The target is the TRAM domain of tRNA-2-methylthio-N(6)-dimethylallyladenosine synthase from Burkholderia lata: QSMVGKVERILVEGPSRKDPNELAGRTENNRVVNFPAPLASHPRLIGQMIDVKINHAYPHSLRGELVL

The starting binder is an antibody Fv: VH: EVQLVQSGAEVKKPGESLKISCKGSGYTFTSYFIAWVRQMPGKGLEWMGMISPGYSYTRYSPSFQGQVTISADKSITTAYLQWSSLKASDTAMYYCARLDIITVNAFSYWGQGTLVTVSS VL: DIVMTQTPLSSPVTLGQPASISCRSSQSLEYDNGLNVFSWLQQRPGQPPRLLIYKASDRYSGVPDRFSGSGAGTDFTLKISRVEAEDVGVYYCMQALRNPITFGGGTKVEIK

The site centres on a helical stretch of the target, Leu39 to Arg44, flanked by Pro36 to Pro38 and by Ile46 and Gly47, with Pro15 and the Asp19 to Asn21 loop nearby. VH Phe33 and CDR-H3 cover the helical stretch, while CDR-H2 reaches target Pro15, Pro20, Pro43 and Ile46. CDR-L1 meets target Pro38, and CDR-L3 engages target Asp19 and Asn21.

Binder residues are labelled VH or VL and numbered sequentially along each chain; unlabelled residues belong to the target. All structures are models, and the effects on binding are predicted from them rather than measured. Each variant is built on and compared with the working design, the best one so far.

The first variant combines VH Ser31Glu with VL Arg98Phe and is expected to reduce affinity. VL Arg98 forms a salt bridge with Asp19 and rests against Asn21, whereas VH Ser31 only grazes the helix. The variant cannot be placed reliably on the target. Losing the charge pair is a plausible cause, although neither edit is tested alone.

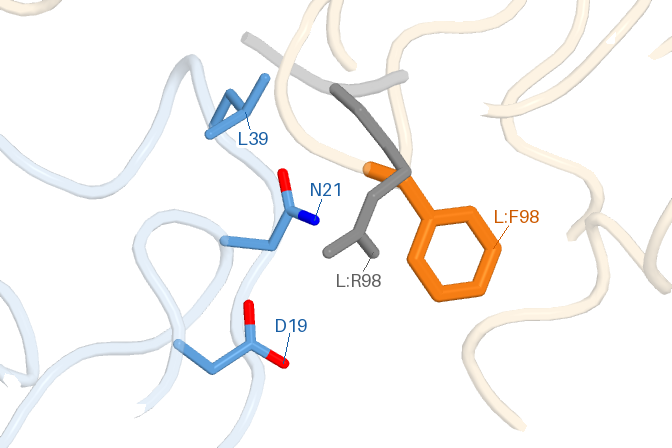
VL Arg98Phe is shown with the old side chain in gray, the new one in orange, and target Asp19, Asn21 and Leu39 in blue. Here and below, any dashes link polar atoms that lie close in one sampled model; the text follows the consensus of the predictions, so the two can differ.

A variant with VH Tyr55Asp, VH Tyr57Asp and VL Arg98Lys underperforms in silico. The two tyrosines lie against Ile46 and Pro15, nonpolar surfaces that short carboxylates would cover less fully. Lysine keeps the charge that pairs with Asp19 but has a different reach. No dependable pose emerges to separate these effects.

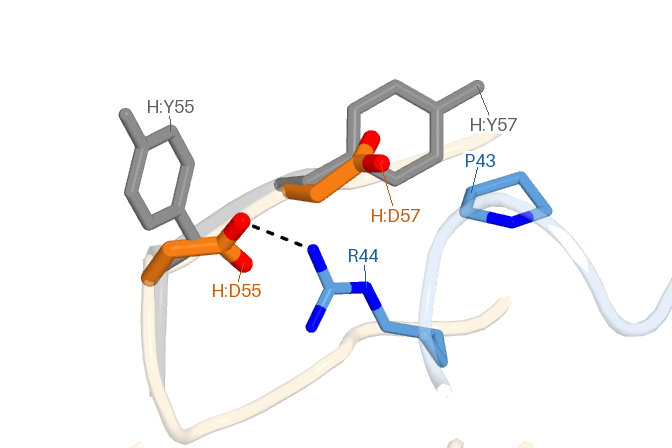
VH Tyr55Asp and VH Tyr57Asp appear with target Pro43 and Arg44, the old binder overlaid on the new pose.

Together, VH Ser31Val, VH Ser52Trp and VH Tyr57Phe give a predicted loss. The small VH Ser52 sits against Pro43, where an indole may not fit, and VH Tyr57 gives up its hydroxyl beside Pro15. The binding mode becomes uncertain, so crowding remains a conjecture.

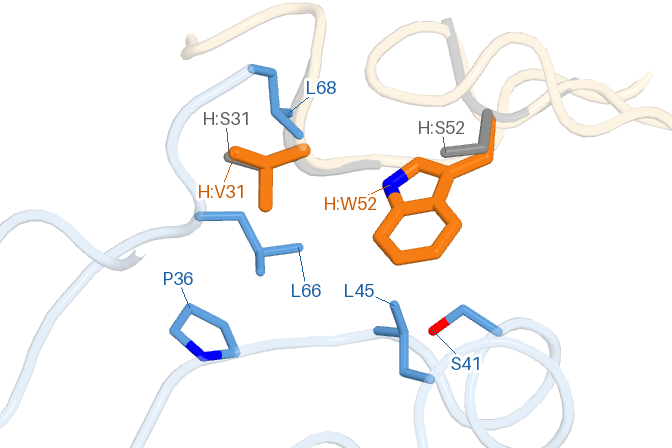
VH Ser52Trp and VH Ser31Val are drawn with target Pro36, Ser41 and Leu45, the old binder overlaid on the new pose.

The single edit VL Asn99Ile is expected to enhance affinity greatly. Both residues hydrogen bond to Asn21 through their backbone, but isoleucine also packs against Leu39. The gain probably comes from burying more of that hydrophobic side chain at no cost to the hydrogen bond. This variant becomes the working design.

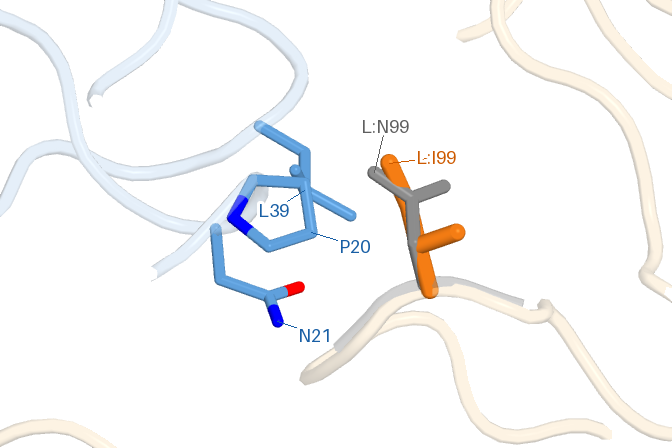
VL Asn99Ile is shown with target Pro20, Asn21 and Leu39.

With VH Thr30Ile and VH Ser31Leu, predicted binding is essentially unchanged. VH residue 30 still only brushes Pro43, and VH residue 31 still lies against Arg44. Hydrogen bonds appear elsewhere to the backbones of Ile46 and Ala37, while the working design's bond from VH Tyr32 to Arg44 disappears. Neither edit is kept.

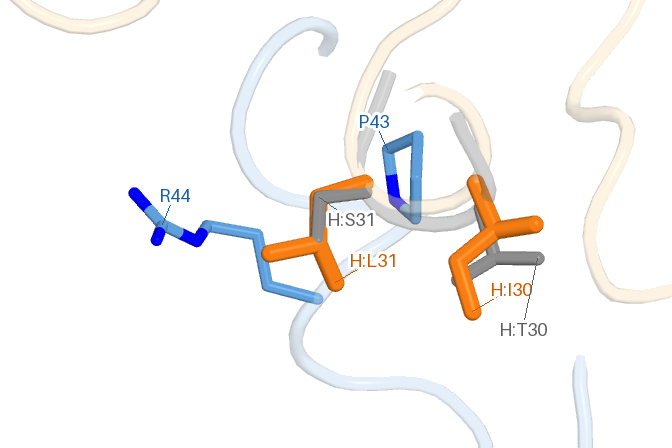
VH Thr30Ile and VH Ser31Leu appear beside target Pro43 and Arg44.

When VH Ser31Leu is paired with VH Leu99Tyr, the modelled interface deteriorates. VH Leu99 touches both Leu39 and Ala40, but tyrosine retains only Leu39, and neighbouring contacts with His42 and Pro43 shift. Since VH Ser31Leu was just tolerated and again preserves the Arg44 contact, the bulky ring in the centre of the site is the likelier cause.

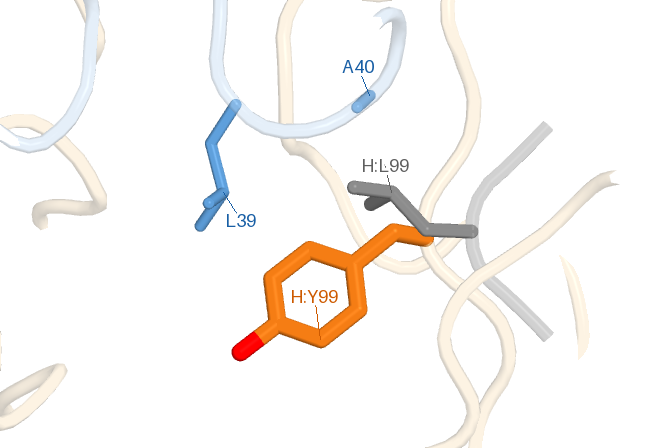
VH Leu99Tyr is drawn with target Leu39 and Ala40.

The variant carrying VH Tyr32Gln, VH Tyr55Trp and VH Tyr57Leu is predicted to bind more weakly. Tryptophan keeps the packing on Ile46 and Gly47 and adds a hydrogen bond to the Ile46 backbone, while leucine still meets Pro15. Glutamine, however, loses the hydrogen bond to Arg44, and VH Phe33 leaves His42. These losses may outweigh the new bond.

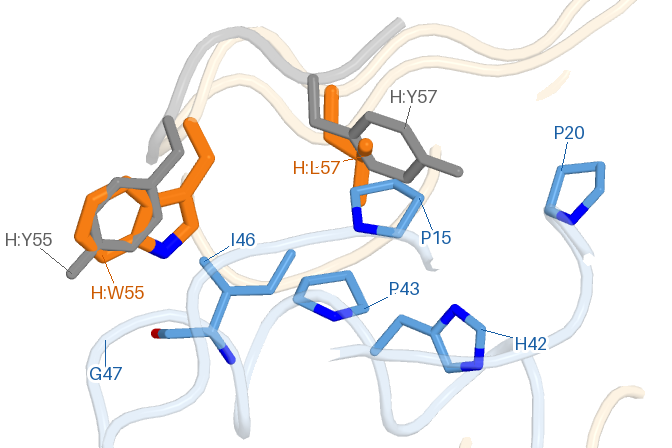
VH Tyr55Trp and VH Tyr57Leu are shown with target residues including Pro15, Ile46 and Gly47.

Combining VH Tyr57Asp, VH Asn105Val and VL Asn33Lys makes no clear difference in silico. Aspartate touches Pro15 and Ile46, and nearby VH Arg59 gains a hydrogen bond to His42. Valine loses the bond from VH Asn105 to the Ala40 backbone, and VL residue 33 has no lasting contact in either form. Gains and losses may cancel, and the working design stands.

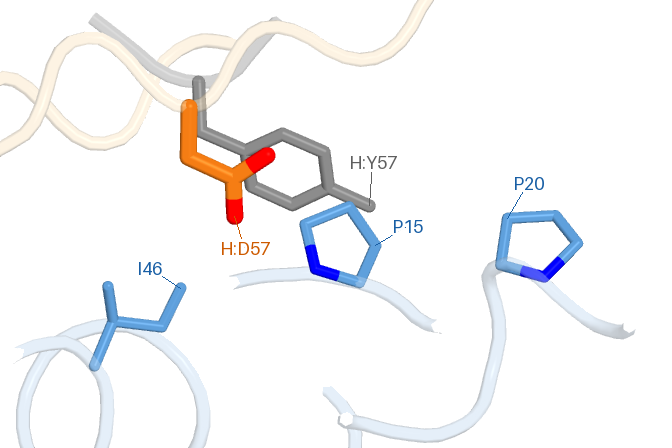
VH Tyr57Asp appears with target Pro15, Pro20 and Ile46.

VL Tyr31Phe with VL Ile99Leu leaves predicted affinity about level. Phenylalanine extends the ring's contact from Pro38 alone to Pro36 and Ala37 as well, without evident net benefit. Leucine preserves the backbone bond to Asn21 and the packing on Leu39, suggesting that either aliphatic residue can serve. The pair is not carried forward.

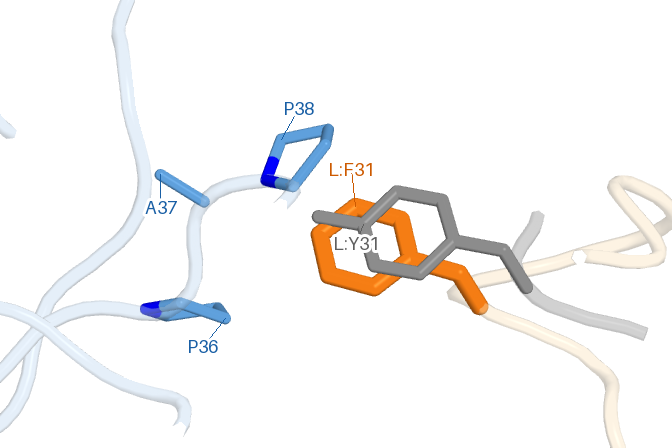
VL Tyr31Phe is drawn beside target Pro36, Ala37 and Pro38.

On its own, VH Phe33Leu produces a predicted loss. The phenyl ring spans Leu39, His42 and Pro43, whereas leucine misses His42, and VH Ser52 also slips off Pro43. New contacts elsewhere do not compensate. A broad aromatic face appears to suit this part of the helix better than a smaller, branched side chain.

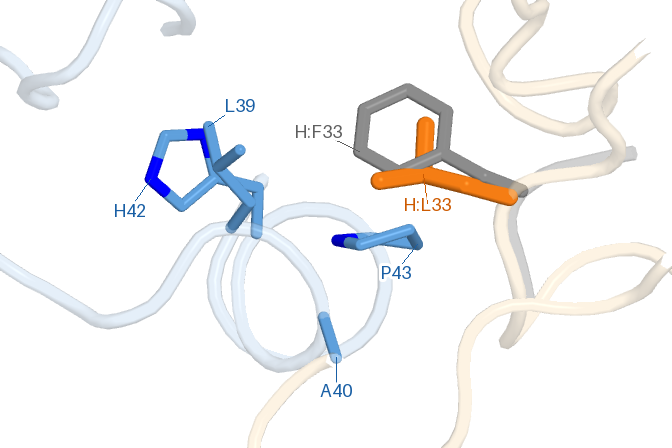
VH Phe33Leu is shown with target Leu39, Ala40, His42 and Pro43.

The edit VH Asn105Phe is expected to reduce affinity sharply. Asparagine hydrogen bonds to the Ala40 backbone, and with phenylalanine no convincing pose is found. Valine lost the same bond in a variant that was neutral overall, so the ring's bulk probably adds to the penalty.

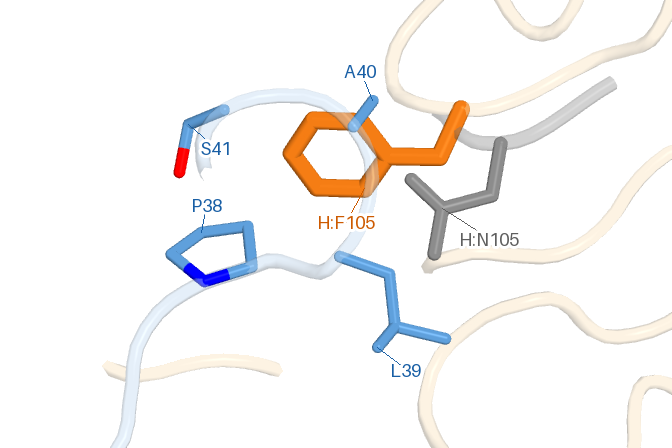
VH Asn105Phe appears with target Pro38, Leu39, Ala40 and Ser41.

A variant with VH Ser52Asn and VH Tyr57Glu outperforms the working design in silico. The edited residues keep their respective contacts with Pro43 and Pro15. The visible change is at VH Arg59, which shifts its packing from Pro20 to Pro15 and hydrogen bonds to His42. The same shift accompanied VH Asp57 earlier, so an acidic neighbour may help orient the arginine, though neither edit is isolated. Both are carried forward.

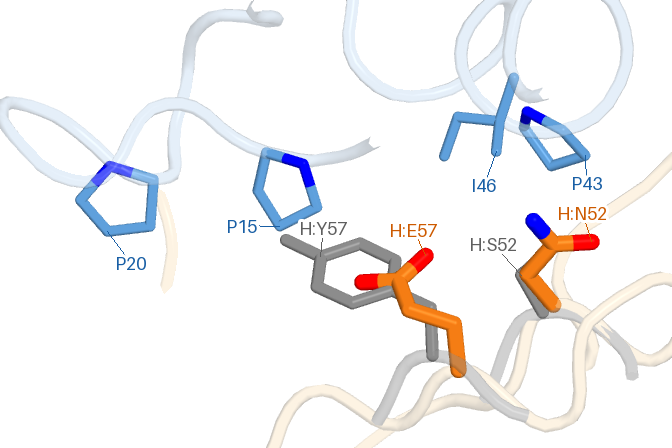
VH Ser52Asn and VH Tyr57Glu are drawn with target Pro15, Pro20, Pro43 and Ile46.

With VH Glu57Met, VH Arg59Leu and VL Ile99Gln, the modelled interface deteriorates severely. Methionine adds contacts with Gly14 and Ile46, but leucine forfeits the arginine's hydrogen bonds to His42 and the Pro20 backbone. Glutamine gains a bond to that backbone while leaving Leu39. Two features associated with earlier gains thus vanish together, which probably explains the size of the loss.

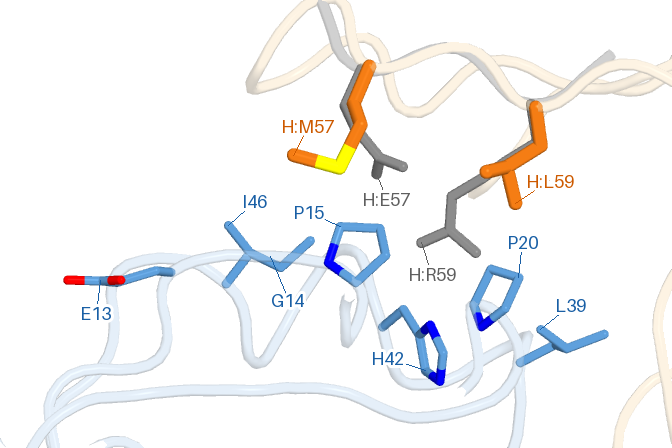
VH Glu57Met and VH Arg59Leu are shown with target residues including Gly14, Pro15, Pro20, His42 and Ile46.

The pair VH Tyr55Leu and VL Tyr31Leu gives a variant predicted to bind more weakly. VH Leu55 keeps Ile46 but no longer reaches Gly47, and VL Leu31 loses its hold on Pro38. Flat rings often pack well against proline and glycine, so either edit could contribute.

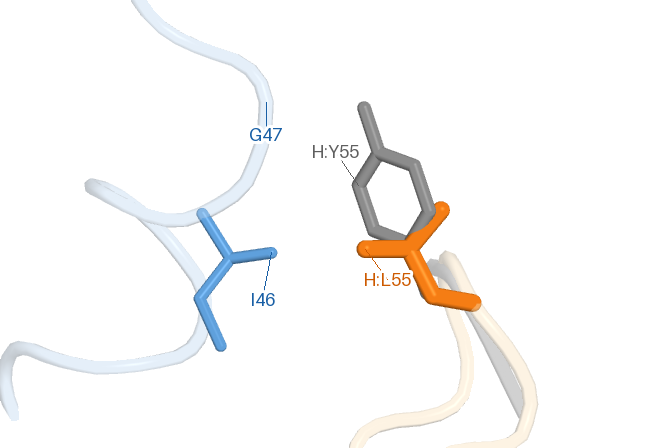
VH Tyr55Leu appears beside target Ile46 and Gly47.

VH Thr30Trp is predicted to be neutral and is not retained. Despite its size, tryptophan only skims Pro43, as threonine does. Some packing appears elsewhere on Arg44 and Ala37, but this position seems too peripheral to matter much.

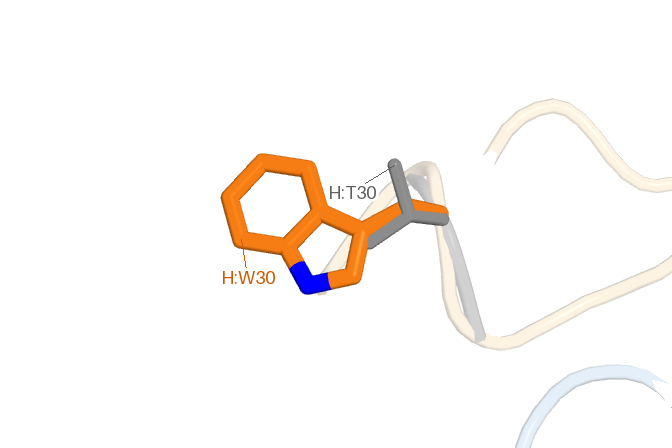
VH Thr30Trp is shown with no target residue near enough to be drawn.

The combination of VH Thr30Leu, VH Phe33Val and VH Leu99Ser brings a large predicted loss. VH Phe33 and VH Leu99 together cover Leu39, Ala40, His42 and Pro43, and the variant has no reliable pose. Given the tolerance of VH position 30, shrinking these two central side chains is the probable cause.

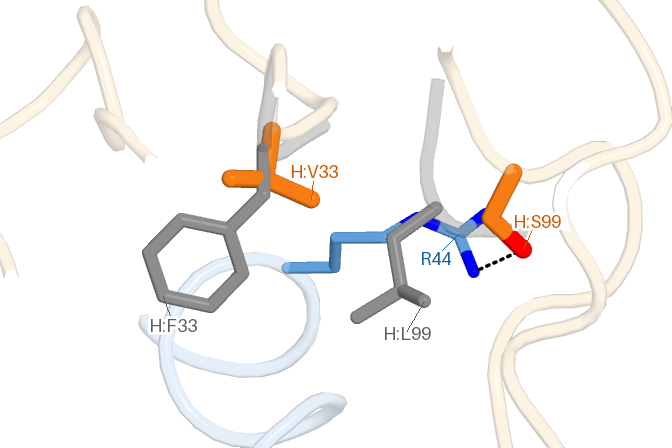
VH Phe33Val and VH Leu99Ser are drawn with target Arg44, the old binder overlaid on the new pose.

With VL Tyr31Phe, VL Asn33Pro and VL Ile99Thr, the Fv is predicted to bind more tightly. Threonine keeps the Leu39 packing and the backbone bond to Asn21 and adds a second bond to Asn21, as befits a side chain with both a methyl and a hydroxyl. Phenylalanine again spreads over Pro36 to Pro38. Proline, like the asparagine it replaces, makes no stable contact, though it might stiffen CDR-L1. The contributions cannot be separated, and all three edits enter the working design.

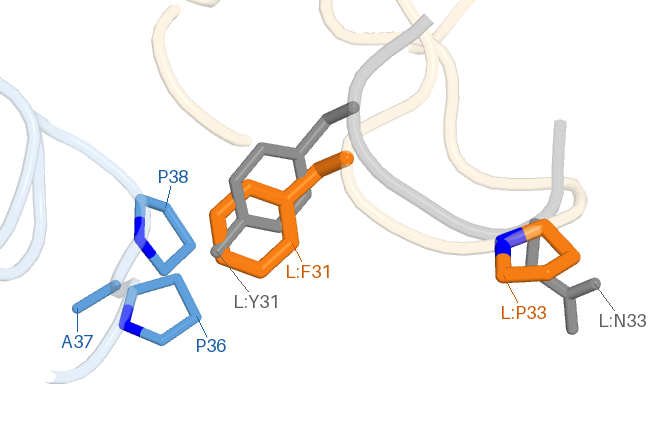
VL Tyr31Phe and VL Asn33Pro appear with target Pro36, Ala37 and Pro38.

A variant with VH Tyr32Gln and VL Ala96Phe underperforms by a wide margin in silico. Glutamine again loses the hydrogen bond to Arg44. VL Ala96 lies just at the edge of Leu39, whereas phenylalanine contacts Pro20 and bonds to Asn21 through its backbone, with the Fv in a different pose. The larger residue may not fit the original arrangement.

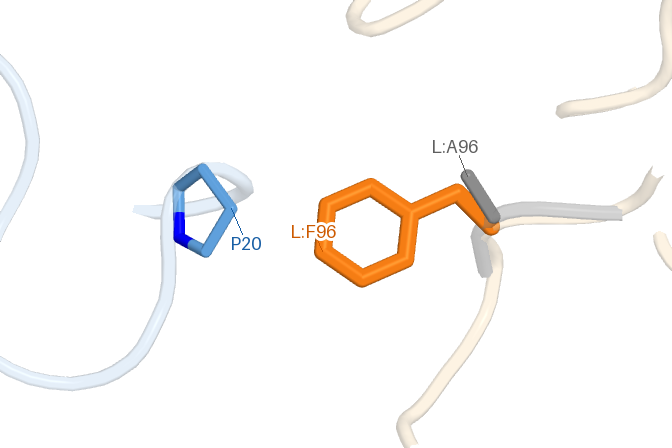
VL Ala96Phe is shown with target Pro20, the old binder overlaid on the new pose.

The edit VH Ser31Asp leaves expected affinity much the same and is not adopted. Aspartate lies against Arg44 just as serine does, and no salt bridge appears. Placing opposite charges side by side does not guarantee a predicted gain.

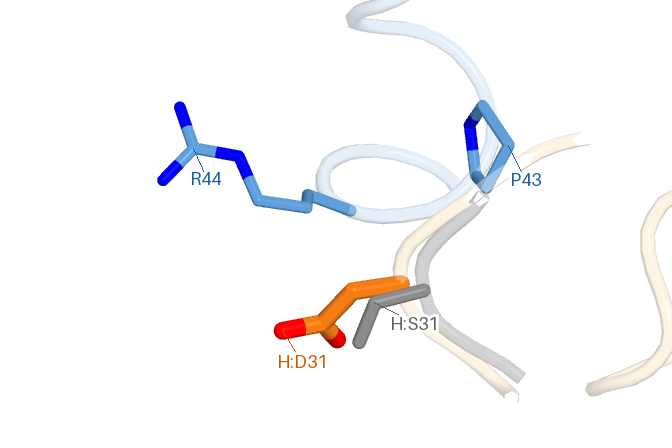
VH Ser31Asp is drawn with target Pro43 and Arg44.

The best design overall carries VH Ser52Asn, VH Tyr57Glu, VL Tyr31Phe, VL Asn33Pro and VL Asn99Thr. Its interface is modelled with confidence, and it is predicted to bind far more tightly than the starting Fv.

Its sequence is: VH: EVQLVQSGAEVKKPGESLKISCKGSGYTFTSYFIAWVRQMPGKGLEWMGMINPGYSETRYSPSFQGQVTISADKSITTAYLQWSSLKASDTAMYYCARLDIITVNAFSYWGQGTLVTVSS VL: DIVMTQTPLSSPVTLGQPASISCRSSQSLEFDPGLNVFSWLQQRPGQPPRLLIYKASDRYSGVPDRFSGSGAGTDFTLKISRVEAEDVGVYYCMQALRTPITFGGGTKVEIK

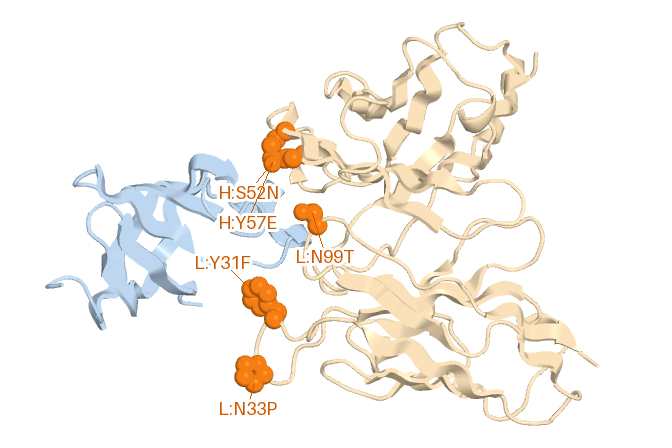
The whole complex shows the target in pale blue and the binder in pale orange, with side chains that differ from the start as orange spheres.

Against this target, the predictions favor a well-fitted nonpolar surface around Leu39. It is supplied by an aromatic ring at VH 33, leucine at VH 99, and a side chain at VL 99 that reaches Leu39, the feature behind the clearest single gain. Isoleucine, leucine and threonine all make that contact, and threonine also adds a hydrogen bond to Asn21.

Around this centre, the models favor rings at VH 55 and VL 31, lying over Ile46 and Gly47 and over Pro38, respectively. They also favor specific polar partners: VH Tyr32 for Arg44, VH Asn105 for the Ala40 backbone, VL Arg98 for Asp19, and VH Arg59 for His42 and the Pro20 backbone, perhaps helped by an acidic VH 57. Most of these preferences rest on combined edits and are less certain.

The changes to avoid are shrinking the central hydrophobic residues, removing those polar partners, and introducing large rings at VH 105 or, probably, VH 52, VH 99 and VL 96. VH positions 30 and 31 accept varied side chains but offer no predicted gain from those tried.